A binder for this site on a bacterial methylase, annotated as involved in ubiquinone/menaquinone biosynthesis, faces a mixed chemical problem. Phenylalanines and other greasy side chains lie among aspartates and glutamates, so covering the hydrophobic surface risks taking water away from charges that then need new partners. The candidates here were variants of a 120-residue nanobody. Nothing was measured: every structure and outcome was computed.

Target sequence: MSKMKFPLPWQYDEFQQVGKDYGIPTEVEVYDSSHADFRDIEKESNAVLDLLNLKTNDVVIDFGAGTGTFAIQAAIRGLKVYAVDVSPTMLEYAKTKAAQAGVSNITFCHGGFLSYEHPDESVDAITTTFAFHHLPDFWKGIALGRMNRMLKPGGQFYIHDVIIQGRHAVDNIAAFIEKQAAAGGDFLREDAEGHFRDEFSTYDWIFEGLLSRNGFTITSQQIEDGVMGTYLCSKGTPKNKISKTFVRSDGSTE

Starting nanobody: EVQLVESGGGVVQPGGSLRLSCAASGFIVSIATLYWYRQAAGIERELIASIARNGRTKYVDSVKGRFTISRDNSENTMYLQMNSLRAEDTGLYYCAARIDFVLNRPSFYWGQGTLVTVSS

Predicted starting complex, target first:
Amino acid sequence: MSKMKFPLPWQYDEFQQVGKDYGIPTEVEVYDSSHADFRDIEKESNAVLDLLNLKTNDVVIDFGAGTGTFAIQAAIRGLKVYAVDVSPTMLEYAKTKAAQAGVSNITFCHGGFLSYEHPDESVDAITTTFAFHHLPDFWKGIALGRMNRMLKPGGQFYIHDVIIQGRHAVDNIAAFIEKQAAAGGDFLREDAEGHFRDEFSTYDWIFEGLLSRNGFTITSQQIEDGVMGTYLCSKGTPKNKISKTFVRSDGSTE
Amino acid sequence: EVQLVESGGGVVQPGGSLRLSCAASGFIVSIATLYWYRQAAGIERELIASIARNGRTKYVDSVKGRFTISRDNSENTMYLQMNSLRAEDTGLYYCAARIDFVLNRPSFYWGQGTLVTVSS
Repeated sequence: MSKMKFPLPWQYDEFQQVGKDYGIPTEVEVYDSSHADFRDIEKESNAVLDLLNLKTNDVVIDFGAGTGTFAIQAAIRGLKVYAVDVSPTMLEYAKTKAAQAGVSNITFCHGGFLSYEHPDESVDAITTTFAFHHLPDFWKGIALGRMNRMLKPGGQFYIHDVIIQGRHAVDNIAAFIEKQAAAGGDFLREDAEGHFRDEFSTYDWIFEGLLSRNGFTITSQQIEDGVMGTYLCSKGTPKNKISKTFVRSDGSTE
Repeated sequence: EVQLVESGGGVVQPGGSLRLSCAASGFIVSIATLYWYRQAAGIERELIASIARNGRTKYVDSVKGRFTISRDNSENTMYLQMNSLRAEDTGLYYCAARIDFVLNRPSFYWGQGTLVTVSS
């Protein structure tokens, strides 16, 4: 049996997105968490860590680490963190931020879902937030297989990303876009339109099929407003019942 | 297209005052965190003041009490009022904007800079 060596000559170029990082300042305090109106990334990161319930010295990979907020919060808890990102600019920012926070238990890795190499069955948890939608679905499948191999038996996978509920998809996307337009006019409308036009967000039932086919069992899932998915998965068979919820930003359910 | 254009720089005596303006186009300033930076010759660009979307301001110690950042949403413009100017305030002053998105990483935009010279 022979294994195909990556990167393949026809492999999707996951590095093509790097141009969006141009212009980011080097001072960490400029890039602070002043965006409570949209997202509180520090609060979100700590909620994810609470959900994962990891122990000191457990190993975590964060794919699409960005500015490093999750990685830094994980490191503060005593985890061994691998912060993976395709953008050298983002990694330099995150390194500076980590140094200022006084943490040293983070390894910063230039790479992505299709290029980063890690030993098999060595990782307790893998996380990714708003990065996976950059991959077409075939390459999402390849990436999930790679991540599954990196995880220990019973290891966890967490993802928060655009996941489109099949029911009412067009209406839900339109409502999301109008919500952005109400907050920031044409500038934010065009950003949201660009996402659904040019990125590879897919249906919940397609994404769930990709997960199950790649050895993941969903232990918790929620889709907010029909477009914002949060999934917690385990490698192998879970002990507890699976739940799936559909919620609206106003707190209602379907 | 996003543009930031600084104005109001010039030559002033120590102890004097200047007001810098940063006119924005291509976005509404109310959705951004806005910043003033300065760069003296031979030194890296440094942040001196910021104003968040909710109006919260921050200043570096060297300018606290002397500089005031503000914004006027109706004019889509940010300002830096500089009082009690010192020779060490001489430099090129840049405005910048950070725009956060729900689905994307933040974008940063820079102006071209306006020169402030404090000399006797």

Numbering runs sequentially along each chain, without an antibody scheme. In the starting model, binder residues V2, F27, I31, I99 and F101 gathered around target F187, while L103 reached from CDR3 into a pocket lined by target F176 and H195. Each mutant was built on the best design so far, called the working design, and compared with it.

The first mutant, R53S in CDR2 with F108Q in CDR3, was predicted to bind far worse. R53 had lain against target D37 and F38, forming a salt bridge with the aspartate, and F108 had covered target I24 and P25. The mutant could not be placed reliably on the target. Losing the charge pair, the aromatic cover or both could explain the drop.

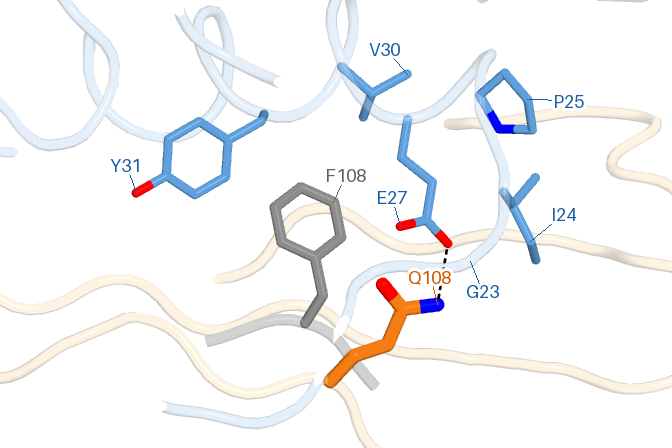
Binder F108Q near target I24, P25 and Y31, with the old side chain gray, the new one orange and target residues blue. Only one of the repeated predictions is pictured each time, with dashes for its possible hydrogen bonds; the discussion ignores those that don't recur across predictions.

P106L, in CDR3, caused a large decrease in predicted affinity. The proline had made no lasting target contact, and the mutant had no dependable pose, so contacts did not explain the result. Proline restricts the backbone, and may have supported this version of the loop.

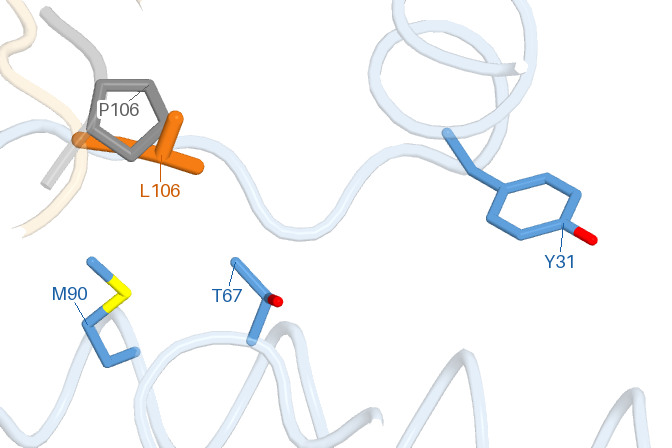
Binder P106L with target Y31, T67 and M90.

Together, the CDR3 substitutions V102Y and L103F were predicted to impair binding. Both original residues had touched target F176, and L103 had also reached F130, V162, H195 and M228. No trustworthy complex emerged. Aromatic rings may have been too bulky here, although neither substitution was tested alone.

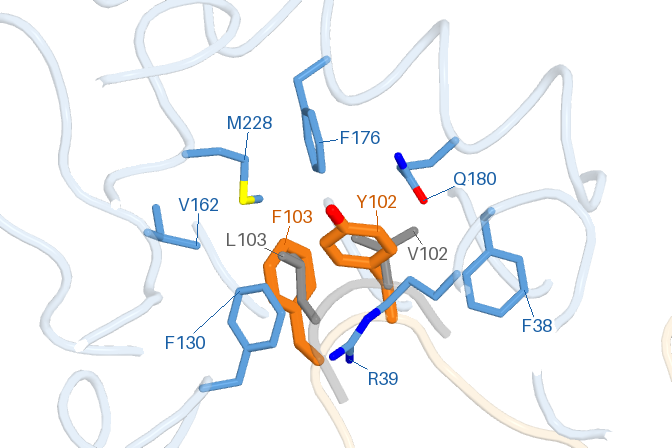
Binder V102Y and L103F among target F130, V162, F176 and M228.

R53K with R105F left predicted affinity about the same. The lysine kept the salt bridge to target D37 but lost arginine's packing. In CDR3, F105 gave up a salt bridge to target D85, stayed against M90 and added G66, as the pose shifted. Gains and losses may have cancelled, and the starting sequence remained the working design.

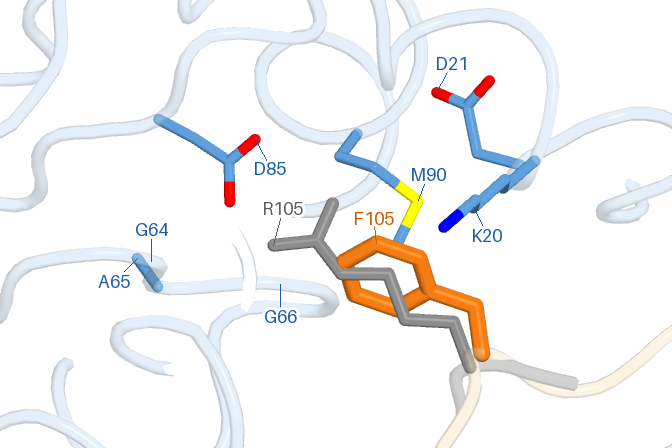
Binder R105F beside target G66, D85 and M90.

The mutant carrying D100G and P106G was a much poorer predicted binder. D100 had only grazed target F38, P106 had no regular partner, and the mutant's placement was uncertain. With so little direct contact at stake, a plausible explanation is that the glycines made CDR3 too flexible.

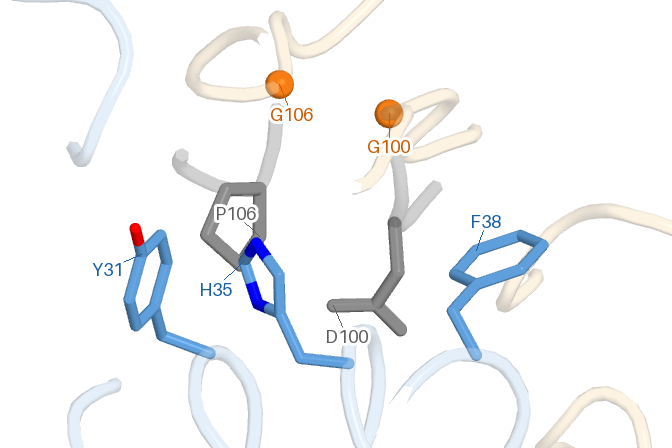
Binder D100G and P106G with target Y31, H35 and F38.

For V102Q with R105N, the predicted effect was strongly negative. V102 had rested on target F176, while R105 had paired with target D85 and leaned on M90. The modelling gave no reliable arrangement for their replacements. Neutral amides would be expected to suit those greasy surfaces poorly, and neither can form a salt bridge.

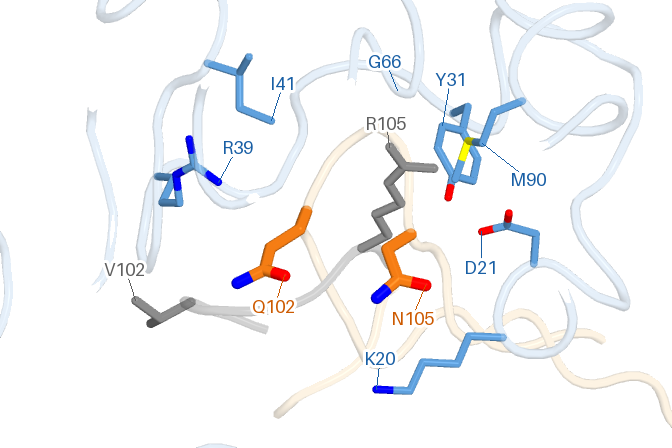
Binder V102Q and R105N, laid onto the earlier design's pose, near target R39, I41, G66 and M90.

F101T, in CDR3, was predicted to improve binding. The phenylalanine had contacted target F187, L188 and D191. Threonine let go of F187, kept the others and donated a hydrogen bond to D191. It probably suited this boundary because it offers both a methyl group for hydrophobic contact and a hydroxyl for the carboxylate. Nearby, binder L103 exchanged target F130, V162 and M228 for A192. This mutant became the working design.

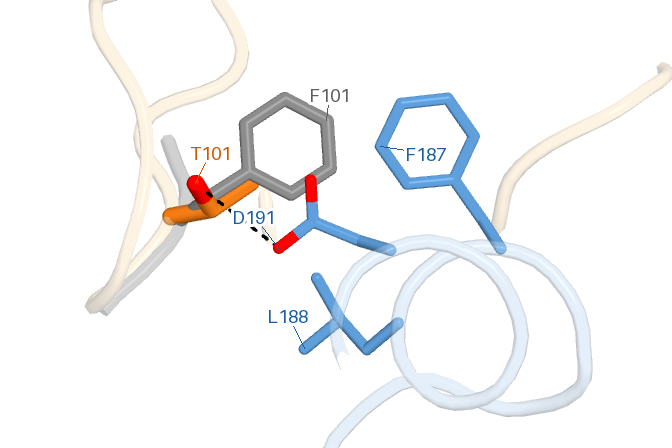
Binder F101T against target F187, L188 and D191.

Predicted affinity decreased sharply with T33Y in CDR1 and L103Y in CDR3. T33 had hydrogen-bonded to target D37, and L103 had nestled among target F176, A192 and H195. No convincing pose was found. Either tyrosine could have crowded a place that fitted a smaller residue.

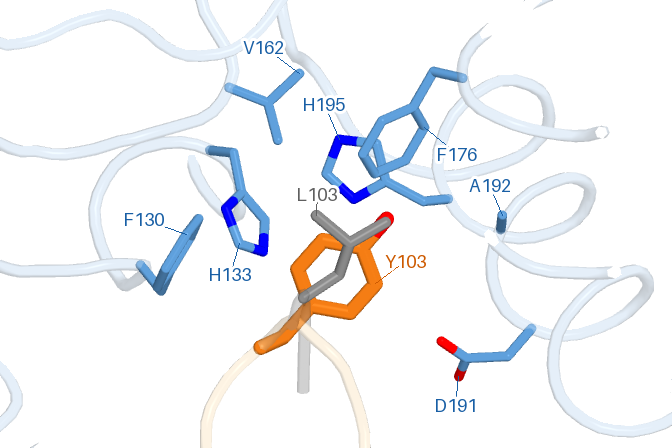
Binder L103Y amid target F130, F176, A192 and H195.

Combining N104G with P106W gave a better predicted binder. Glycine surrendered the asparagine's hydrogen bond to target D191 and only brushed R39 and F130. Tryptophan settled against target I24, M90 and Y93, where proline had just skimmed I24 and M90. The pose moved: binder V102 picked up target F176, and binder R105 left D85 and M90 for salt bridges with target D191 and E199. Added hydrophobic burial and a rearranged loop may both have helped, and both substitutions joined T101 in the working design.

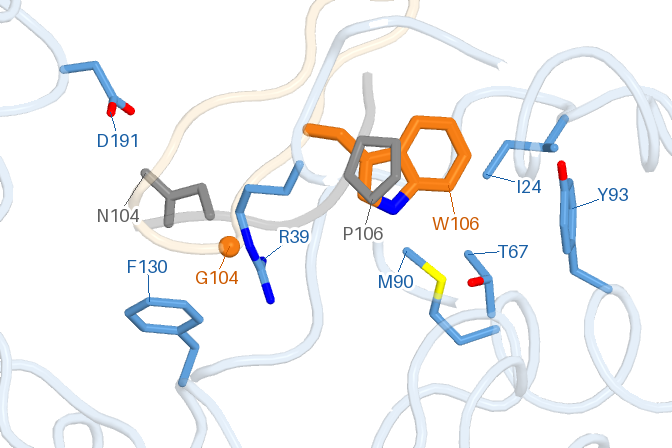
Binder N104G and P106W with target I24, M90, Y93 and D191.

I31M in CDR1, paired with D100I, was predicted to bind much worse. I31 had sat against target G184 and L188, whereas methionine found no stable contact. I100, like the aspartate before it, stayed at the margin, lightly touching target D37 and F38. Binder R98 gained a salt bridge to target D32, but binder Y35 lost its hydrogen bond to E29. The loss of isoleucine's compact fit at 31 may have mattered, as may a role for D100 in shaping CDR3.

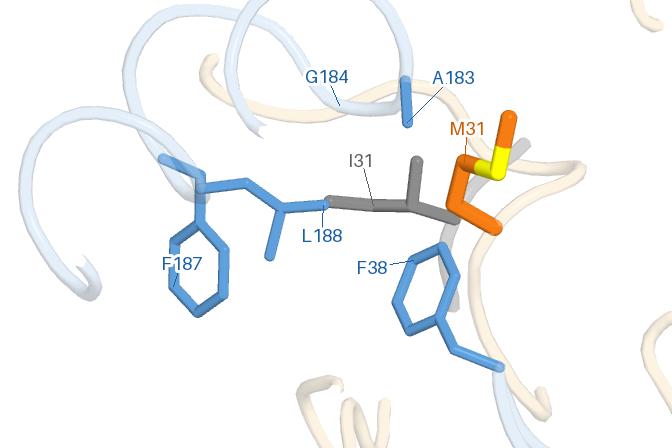
Binder I31M near target G184, F187 and L188.

The predicted effect of F27W, in CDR1, was negative. F27 had lain against target F187, and tryptophan did not maintain that contact. Binder Y35 also lost its hydrogen bond to target E29, and binder Y37 came away from P25. The larger ring apparently fitted less well and may have disturbed the way the nanobody sat.

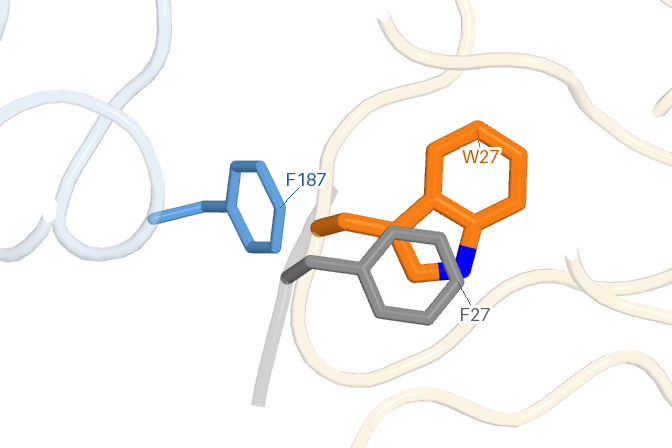
Binder F27W and target F187.

L103K with G104N was predicted to impair binding severely. L103 had contacted target F176 and H195, G104 had hardly met the target, and the mutant could not be positioned with confidence. Since asparagine had occupied 104 in earlier working designs, a charge in the leucine's largely hydrophobic pocket was the likelier cause, though the rearranged loop may also have needed its glycine.

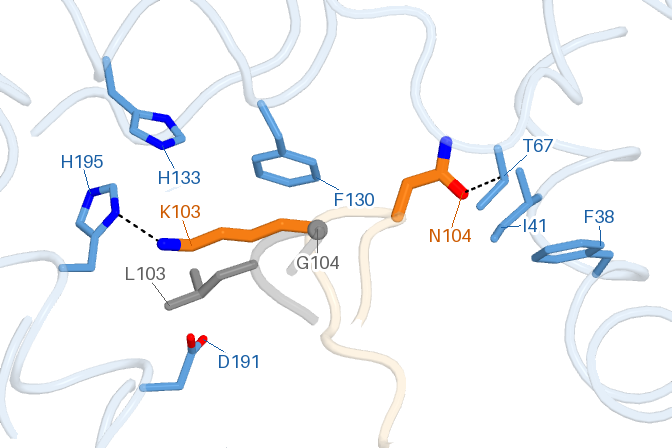
Binder L103K and G104N near target F130, H133, D191 and H195.

With the CDR3 substitutions R98M and W106L, predicted affinity increased. Position 98 traded a hydrogen bond to target Y93 for hydrophobic contact with F38, while L106 held on to target I24 and M90 but not Y93. The pose shifted again, separating binder I31, Y35 and Y37 from target G184, E29 and P25, respectively. Methionine's fit against the aromatic ring may have outweighed these losses, but its contribution was not isolated. Leucine at 106 had done badly in the starting sequence, which suggests that its value depended on the surrounding loop. Both substitutions were carried forward.

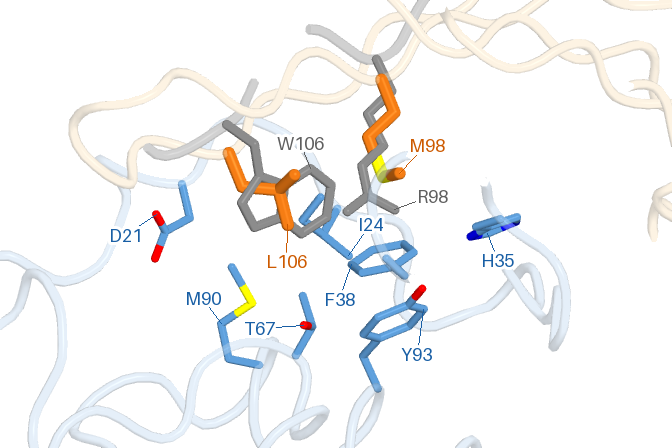
Binder R98M and W106L with target I24, F38, M90 and Y93.

L103Y on its own made a far poorer predicted binder. Leucine had touched target F176, A192 and H195; tyrosine kept H195 but otherwise lay against F130 and D191. Binder T101 lost both its contact with target L188 and its hydrogen bond to D191, and binder R53 lost its salt bridge to D37, although binder I31 regained G184. The larger, more polar side chain seemed to unsettle interactions well beyond its pocket.

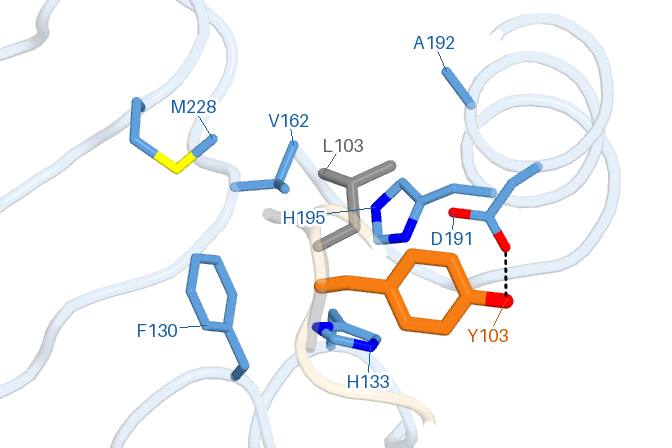
Binder L103Y beside target F130, D191, A192 and H195.

The best design overall carried R98M, F101T, N104G and P106L. It was predicted to bind far better than the start, with moderate confidence in the modelled interface.

Its sequence: EVQLVESGGGVVQPGGSLRLSCAASGFIVSIATLYWYRQAAGIERELIASIARNGRTKYVDSVKGRFTISRDNSENTMYLQMNSLRAEDTGLYYCAAMIDTVLGRLSFYWGQGTLVTVSS

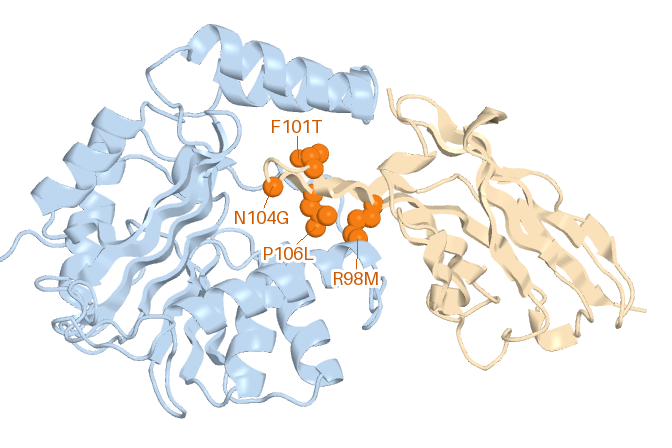
The whole final complex, with the target pale blue, the binder pale orange and side chains that differ from the start shown as orange spheres.

For this target, the predictions favored hydrophobic side chains of well-matched size, with polar partners for the acids between them. On the binder, that meant F27, I31 and I99 around target F187, V102 and L103 at target F176, M98 on target F38, and L106, F108 and W110 across the surface formed by target M90, I24 and P25. Target D191 was best served by a small hydroxyl-bearing residue at binder position 101, alongside R105, and target D37 by binder T33 and a positive charge at 53. Glycine at 104 and leucine at 106 were favored only in combination with other CDR3 substitutions.

The predictions argued against a larger ring at binder position 27 and against tyrosine at 103. Less directly, because the substitutions came in pairs, they also disfavored phenylalanine or lysine at 103, polar replacements at 102 and 108, and giving up I31 or D100. Even a loop residue with little target contact was not necessarily free to change.